Biochemist: The target is cytochrome C oxidase subunit III from Arcobacter: MINNSFITDYEYGAMLYENPRGIGCNKCHDRGDKSVIIAKYKNKKNETKTLNSPAINNVPFEKFVDVLTTKRGSSNIMPSYFLTNDEIKSIYFYLKNLKK

The starting antibody Fv is: VH: EVQLQESGPSLVKPSQTLSLTCSVTGDSITRMTWSWIRKFPGNKLEYMGYIGRDGDAEYHPSLKSRISITRDTSKNQHYLQLSSVTTEDTATYYCANGSLEYWGEGTLVTVSA VL: DIVLTQSPATLSVTPGDSVSLSCRASQSIGVELHWYQQKSHESPRLLIKYADLLASGIPSRFSGSGSGTDFTLSINSVETEDFGMYFCQQDRTDNYTFGGGTKLEIK

Computed backbone of the complex, before any changes:
């Protein structure tokens, strides 16, 4: 394979963050460096509540891997992904080097 | 392709402020974070700090009282200032992108009376 | 700060030899250990991320292993272009640190 040496590994991780063979991480986490309101809903008392995604750029690596490799049911807001260990490391490299 | 080049004086007297410029070509400095690293005689590398995409900087705690990293987006440059230098600050200074994949050529700064 | 201790300080080899370089962390850093090469009169070059993930454009004769506190960089069949300094670096904490380096030199 002819490599594409003019993109950084950070940029590769960023591309994978947006296109992880599923819903892009950015759709709920934005760049990954802040909590984001991703939905509003009403509870049984008709009160407006928010669903927030967390900042994920300072999550410990072991927890990051655990979240991405844990199978979840269809009712969970965080989707399940099929990512290789190397792909997870590449995404984490982007997030770790985002620096606010 | 992104390229980085350090510039500034190669000799600084003790107690003065060391001032270096990193000139970036090939992309806008607002798209990435940028770091400064120095290499002491004897091959010891020290991460000094970075300036983020927002223009906010963070510093290694040991340097926090005398370091400043800033930028000028119109010139596509970022800057290192290190005040109150001593001979212990003699080193080769590198700028790099935040992920430490692109590094400048480095510039030797000698602090000597 | 997390101290990274590299050994040996110098490793003298003949091209074609296979070698291993050690990096030991003063506390567990999981797999958050990276390797850099710096040849004479050049800037550092990223070789390996997260203990074992080869950086883009790095030849497959380079490999890494380890987790926790003990990490290894291996070069299978050293080539003349591989001589130079090798540094490990951790980003487990925001206070990034580097090892003291291993010099790979021709025997």
């Amino acid at each position: 394979m002819i490599n594409n040496s003019f993109i950084t590994d950070y940029e590769y991780g960023a591309m994978l963050y947006e296109n992880p063979r599923g819903i892009g991480c950015n759709k709920c986490h934005d760049r990954g460096d802040k909590s984001v309101i991703i939905a509003k809903y009403k509870n049984k008392k008709n009160e407006t509540k928010t669903l927030n995604s967390p900042a994920i750029n300072n999550v410990p690596f072991e927890k990051f891997v655990d979240v991405l490799t844990t199978k979840r049911g269809s009712s969970n807001i965080m989707p399940s992904y099929f990512l290789t260990n190397d792909e997870i490391k590449s995404i984490y490299f982007y997030l770790k080097n985002l620096k606010k | 392709e992104v390229q980085l080049q350090e510039s500034g004086p190669s000799l600084v007297k003790p107690s003065q402020t060391l001032s270096l410029t990193c000139s970036v070509t090939g992309d806008s400095i607002t798209r990435m974070t940028w770091s400064w690293i120095r290499k002491f005689p004897g091959n010891k590398l020290e991460y000094m700090g970075y300036i983020g995409r927002d223009g906010d900087a963070e510093y290694h705690p040991s340097l926090k009282s005398r370091i400043s990293i800033t930028r000028d987006t119109s010139k596509n440059q970022h800057y290192l200032q290190l005040s109150s230098v001593t001979t212990e600050d003699t080193a080769t200074y590198y700028c790099a992108n935040g992920s430490l994949e692109y590094w400048g050529e480095g510039t030797l700064v000698t602090v000597s009376a | 700060d997390i101290v990274l201790t590299q050994s040996p300080a110098t490793l003298s080899v003949t091209p074609g030899d296979s070698v291993s370089l050690s990096c030991r962390a003063s506390q567990s850093i999981g797999v958050e250990l990276h390797w850099y090469q710096q040849k004479s009169h050049e800037s550092p070059r990223l070789l390996i991320k997260y203990a074992d993930l080869l950086a883009s454009g790095i030849p497959s004769r380079f490999s890494g292993s380890g987790s926790g506190t003990d990490f290894t960089l291996s070069i299978n069949s050293v080539e003349t272009e591989d001589f130079g300094m090798y540094f490990c670096q951790q980003d487990r904490t925001d206070n990034y640190t580097f090892g003291g380096g291993t010099k790979l030199e021709i025997k």

Structural biologist: Every structure and outcome here is a prediction, and none rests on measured binding.

Biochemist: Numbering sequentially along each chain, the first trial is VL p.Asp52Lys in CDR-L2. The aspartate forms a salt bridge with target Lys89 but lies near target Asp86. Does the change reduce affinity?

Structural biologist: Yes, predicted affinity falls sharply, and no reliable binding pose emerges. Lysine could complement Asp86, but pairing with Lys89 probably matters more. The starting design remains the running best.

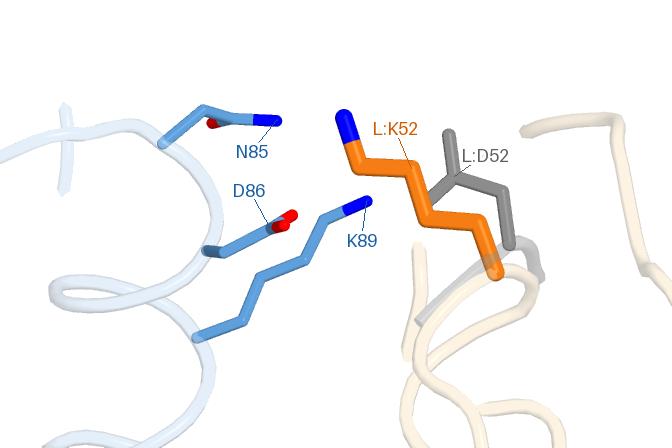
VL p.Asp52Lys overlaid on the earlier pose near Asp86 and Lys89, with the old side chain gray, the new one orange and target residues blue. Only one of the repeated predictions is pictured each time, with dashes for its possible hydrogen bonds; the description keeps to bonds found in a majority of the models.

Biochemist: Would VL p.Glu32Leu with p.Tyr96Asp count as affinity-maturing? Glu32 in CDR-L1 rests against target Phe61, near target Glu62. Tyr96 in CDR-L3 only grazes target Lys96, Asn97 and Lys99.

Structural biologist: Yes, the pair matures predicted affinity and becomes the running best. Leu32 keeps the Phe61 contact without the charge repulsion. Asp96 forms a salt bridge with target Lys100, which VH Thr33 and Tyr47 now also touch. Either change could be responsible.

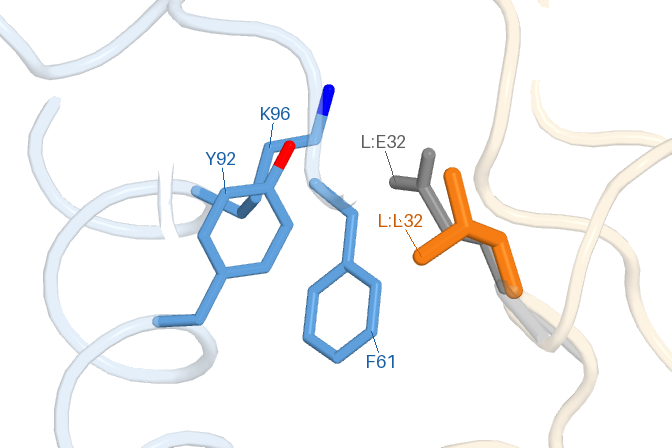
VL p.Glu32Leu with target Phe61, Tyr92 and Lys96.

Biochemist: In CDR-L1, Gly30 skims target Glu62 and Leu32 meets target Phe61. Tighter or looser after VL p.Gly30Arg with p.Leu32Val?

Structural biologist: Much looser, by prediction, with no dependable pose. The loop may need glycine's flexibility, or valine may be too short to cover Phe61. Neither change is kept.

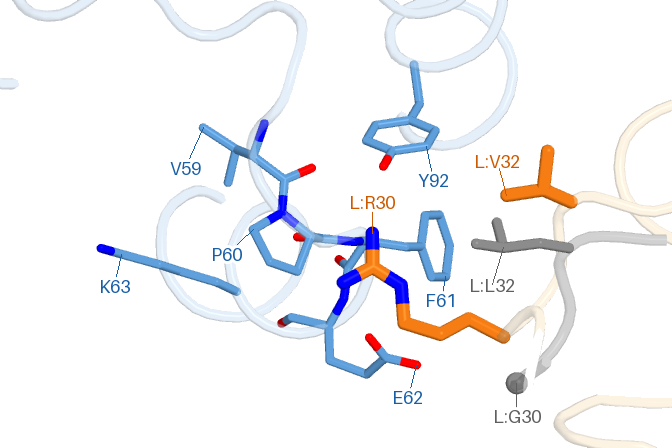
VL p.Gly30Arg and p.Leu32Val overlaid on the earlier pose near target Phe61 and Glu62.

Biochemist: Tell me what VL p.Ala55Pro does to affinity. This CDR-L2 alanine hardly reaches target Asp9.

Structural biologist: It lowers predicted affinity greatly, leaving no credible pose. So faint a contact doesn't explain that. Proline may distort the backbone next to VL Ser56, which also meets Asp9.

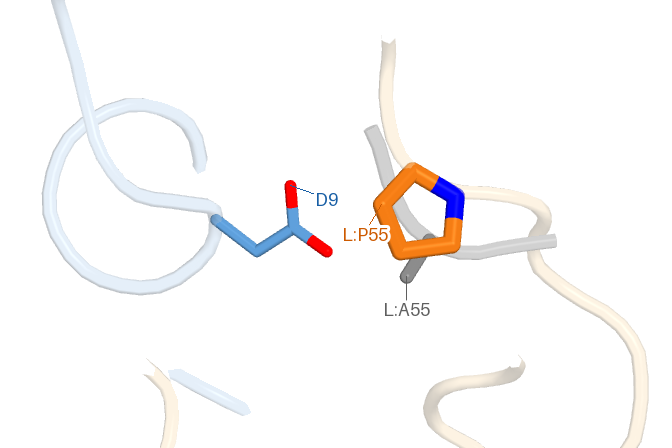
VL p.Ala55Pro overlaid on the earlier pose beside target Asp9.

Biochemist: That serine hydrogen-bonds to target Asp9 through both backbone and side chain. Does VL p.Ser56Thr reduce affinity?

Structural biologist: No, computed affinity seems steady. Threonine keeps both bonds, presumably because it retains a hydroxyl. It adds a contact with target Ser5 for no clear gain, so the running best keeps serine.

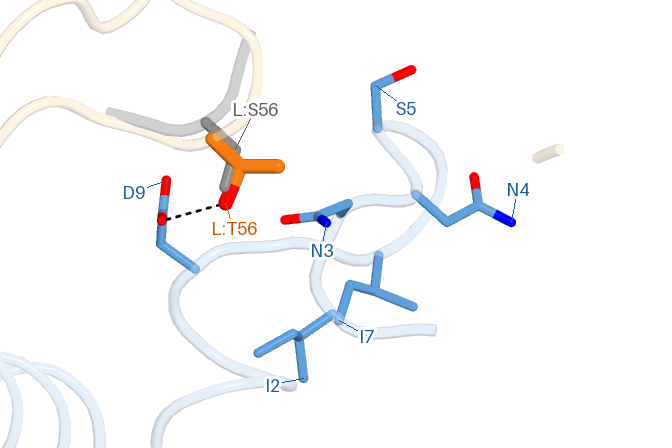
VL p.Ser56Thr with target Ser5, Ile7 and Asp9.

Biochemist: VH Ser99 in CDR-H3 nestles against target Phe93 and Asn97. Would p.Ser99Asp be a maturing change?

Structural biologist: No, it badly erodes predicted affinity, and the model finds no convincing pose. A larger, charged group probably fits poorly against the phenyl ring, where it would have to shed water.

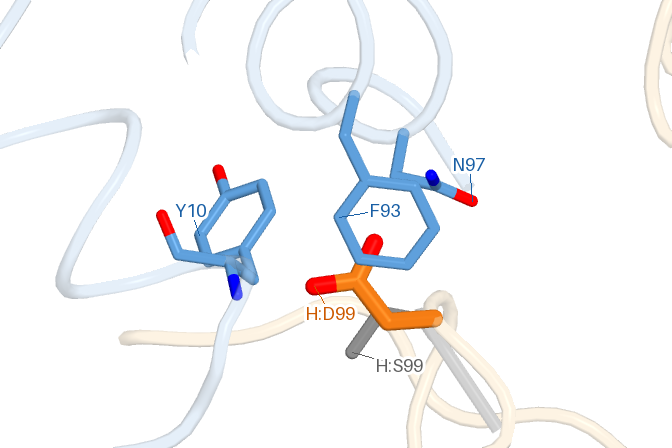
VH p.Ser99Asp overlaid on the earlier pose near target Tyr10, Phe93 and Asn97.

Biochemist: Tighter or looser after VH p.Ser99Asn with p.Glu101Lys? Besides that serine's contacts, Glu101 touches target Thr8, Asp9 and Phe93. It hydrogen-bonds to the backbone of Asp9 and Tyr10, despite sharing Asp9's charge.

Structural biologist: Far looser in the model, without a trustworthy pose. Lysine removes the repulsion but cannot accept hydrogen bonds from backbone amides, and asparagine may crowd the serine's niche. Their effects can't be separated.

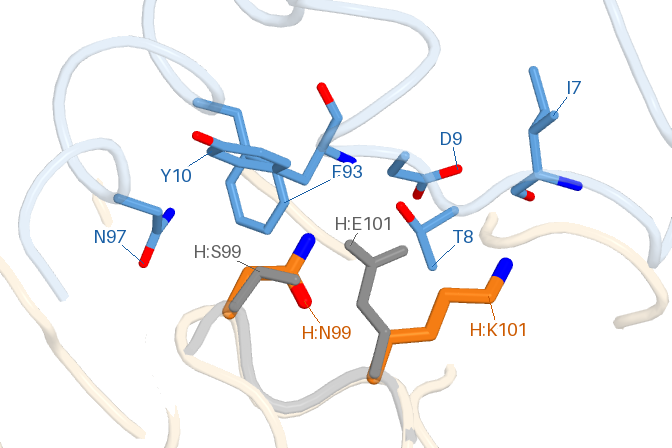
VH p.Ser99Asn and p.Glu101Lys overlaid on the earlier pose near target Asp9, Tyr10, Phe93 and Asn97.

Biochemist: Tell me what VL p.Tyr50Trp with p.Asp91Gly does. Tyr50 in CDR-L2 lies against target Lys89, Tyr92 and Phe93, with a backbone hydrogen bond to Lys89. Asp91 in CDR-L3 just brushes target Lys96 and Lys100.

Structural biologist: It lowers expected affinity steeply, and no pose is well supported. Tryptophan may be too bulky against that helix, while glycine could loosen CDR-L3 and removes an acid near two lysines.

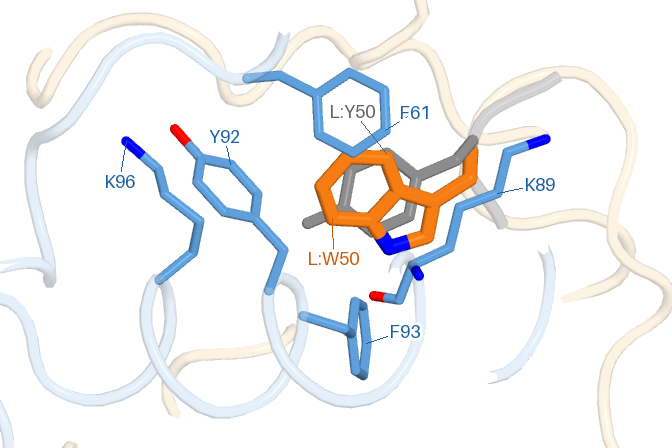
VL p.Tyr50Trp with target Lys89, Tyr92 and Phe93.

Biochemist: VL Asp96 has its salt bridge with target Lys100. Does the reversion p.Asp96Tyr reduce affinity?

Structural biologist: No, predicted affinity increases, making this the running best. Tyrosine only grazes target Lys96 and Lys99, but the pose shifts. VH Thr33 and Tyr47 let go of Lys100, Thr33 gains a backbone-to-backbone hydrogen bond with target Asn97, and VH Met32 settles against target Tyr10 and Asn97. That seating seems worth more than the salt bridge. It also points to VL Leu32, which stays, as the source of the earlier gain.

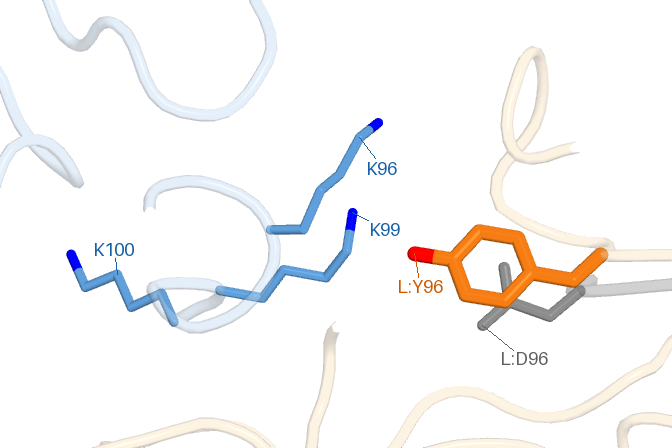
VL p.Asp96Tyr with target Lys96, Lys99 and Lys100.

Biochemist: Would VH p.Thr33Asp with VL p.Arg92Tyr mature affinity? Thr33 in CDR-H1 contacts target Asn97 and Lys99 and hydrogen-bonds to their backbone. Arg92 in CDR-L3 forms a salt bridge with target Glu62.

Structural biologist: No, the pair erodes predicted affinity and is dropped. The pose moves, putting Asp33 against Lys99 and Lys100, with a hydrogen bond to the latter's backbone. The new tyrosine scarcely reaches target Lys96. VH Arg53 gains a bond to target Tyr10, but VH Met32 loses its contacts. The lost Asn97 bonds or the lost salt bridge could explain the decline.

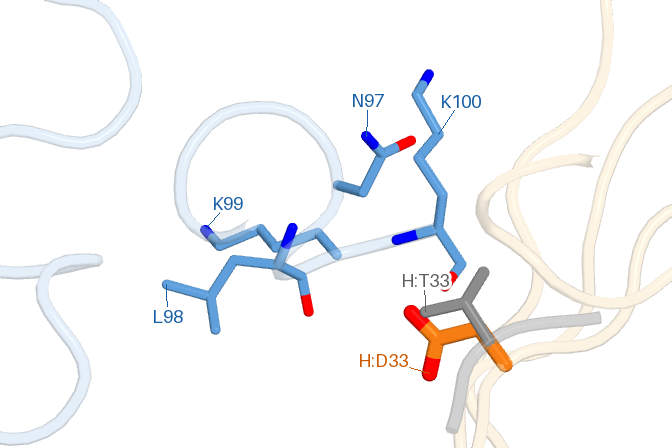
VH p.Thr33Asp near target Asn97, Lys99 and Lys100, with the old binder overlaid on the new pose.

Biochemist: Tighter or looser after VL p.Leu32Tyr with p.Tyr50Phe? Leu32 covers target Phe61, and Tyr50 sits on target Lys89, Tyr92 and Phe93.

Structural biologist: Predicted to be much looser, with no reliable pose. Tyrosine might overfill the space beside Phe61. Phenylalanine can keep the ring contacts and backbone bond in principle, so the listed contacts don't show why position 50 would suffer.

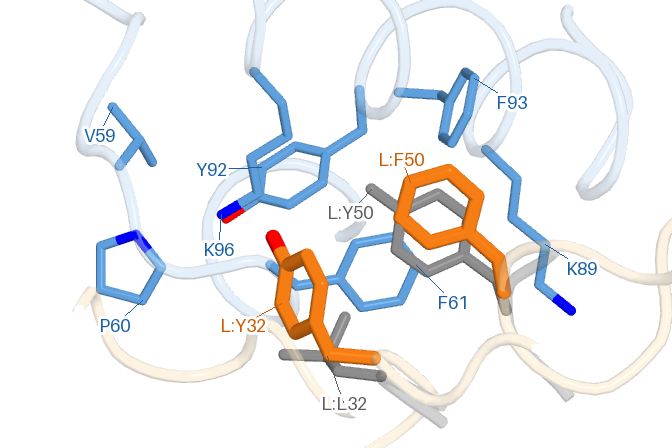
VL p.Leu32Tyr and p.Tyr50Phe overlaid on the earlier pose near target Phe61, Lys89, Tyr92 and Phe93.

Biochemist: VL Asp52 still pairs with target Lys89, near target Asp86. Tell me what p.Asp52Arg does to affinity.

Structural biologist: It lowers modelled affinity drastically, and no clear pose forms. Like lysine, arginine gives up the salt bridge and probably repels Lys89.

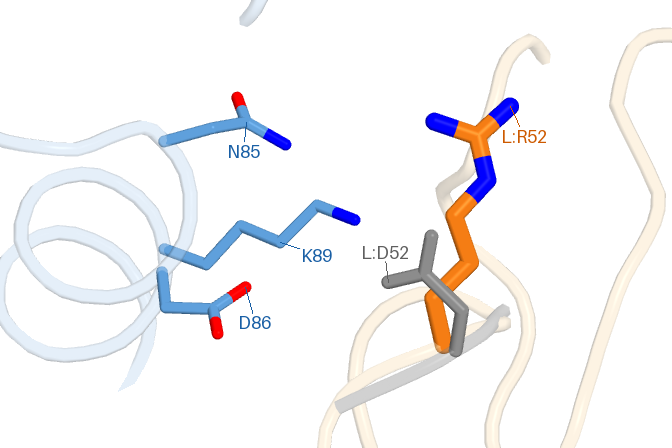
VL p.Asp52Arg overlaid on the earlier pose near target Asp86 and Lys89.

Biochemist: In the running best, VH Ser99 touches target Phe93 and hydrogen-bonds to target Asn97 through backbone and side chain. Does p.Ser99Glu reduce affinity?

Structural biologist: Yes, predicted affinity drops a long way. The binder adopts a different pose, where glutamate still touches Phe93 but loses Asn97 and approaches the like charge of target Asp9. All three replacements here are larger than serine, which suggests limited room.

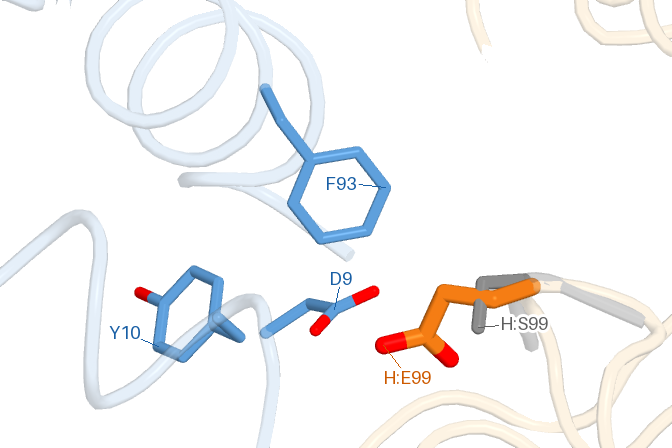
VH p.Ser99Glu near target Asp9, Tyr10 and Phe93, with the old binder overlaid on the new pose.

Biochemist: Would VH p.Arg53Met with VL p.Tyr50Trp be affinity-maturing? Arg53 in CDR-H2 touches target Leu98 and the like-charged Arg31, and makes backbone bonds with target Lys99 and Lys100. Tyr50 still lies on target Lys89, Tyr92 and Phe93.

Structural biologist: No, expected affinity erodes severely, with no convincing pose. Methionine would remove the repulsion and could keep the backbone bonds. Suspicion falls on tryptophan, shared with an earlier failed pair, though it is never tested alone.

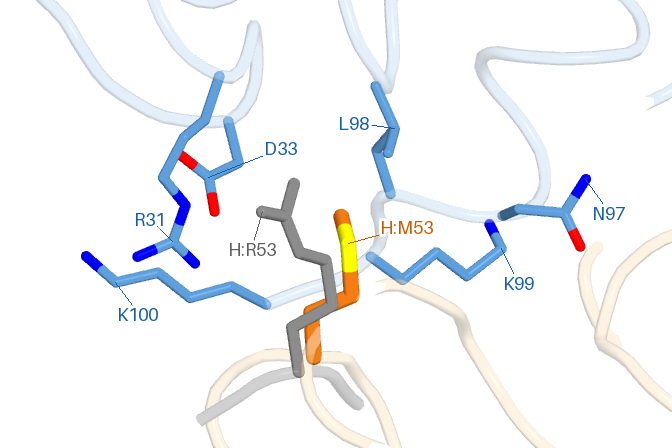
VH p.Arg53Met overlaid on the earlier pose near target Arg31, Leu98, Lys99 and Lys100.

Biochemist: Tighter or looser after VL p.Asp52Tyr, again replacing the aspartate that bridges to target Lys89 beside Asp86?

Structural biologist: Far looser, the prediction says, with no dependable pose. Tyrosine is neutral, so repulsion can't explain all three failures here. Losing the short acidic partner for Lys89 fits them all.

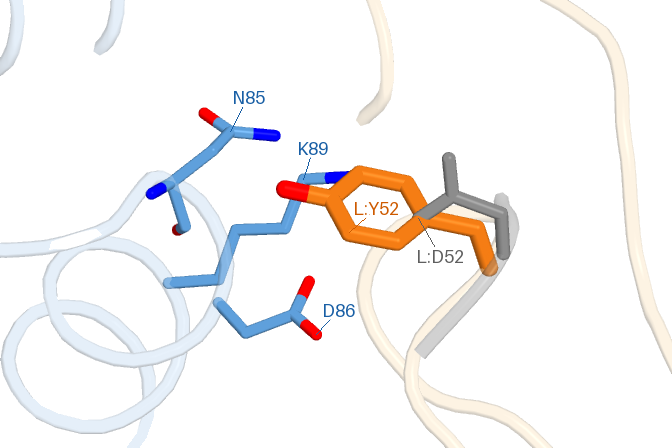
VL p.Asp52Tyr overlaid on the earlier pose near target Asp86 and Lys89.

Biochemist: Which design comes out best overall?

Structural biologist: The one left by the reversion at VL 96, differing from the start only by VL p.Glu32Leu. It is predicted to bind far better than the start, with moderate confidence in its interface: VH: EVQLQESGPSLVKPSQTLSLTCSVTGDSITRMTWSWIRKFPGNKLEYMGYIGRDGDAEYHPSLKSRISITRDTSKNQHYLQLSSVTTEDTATYYCANGSLEYWGEGTLVTVSA VL: DIVLTQSPATLSVTPGDSVSLSCRASQSIGVLLHWYQQKSHESPRLLIKYADLLASGIPSRFSGSGSGTDFTLSINSVETEDFGMYFCQQDRTDNYTFGGGTKLEIK

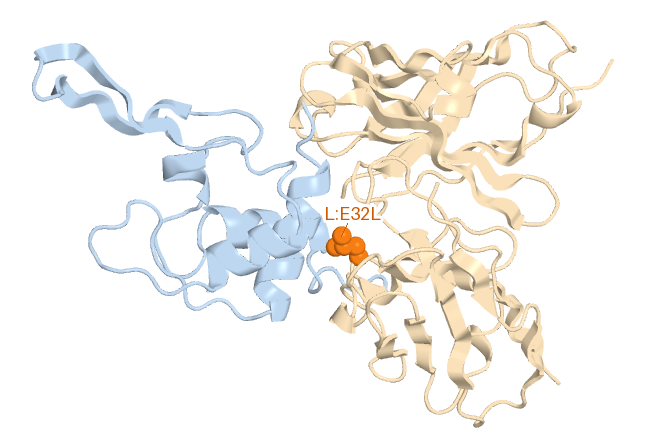
The whole final complex, with the target pale blue, the binder pale orange and the side chain that differs from the start as orange spheres.

Biochemist: What does this target want from a binder?

Structural biologist: The predictions favor leucine at VL 32, a hydrophobic partner for target Phe61 that brings no negative charge near Glu62. They also favor aspartate at VL 52 for target Lys89, and a small hydroxyl-bearing residue at VH 99 against target Phe93 and Asn97. At VL 56, serine and threonine serve target Asp9 about equally.

The favored pose also uses the ring of VL Tyr50 on the target's Tyr92 and Phe93, VH Glu101 on its Asp9 and Tyr10 backbone, VH Thr33 on its Asn97, and VL Arg92 on its Glu62. These were only changed in pairs, so their individual importance is less certain.

The predictions argue against basic or aromatic replacements at VL 52, larger acidic residues at VH 99, proline at VL 55 and aspartate at VL 96. An added salt bridge can come with a poorer overall fit, and a residue near a like charge may be worth keeping for its other bonds.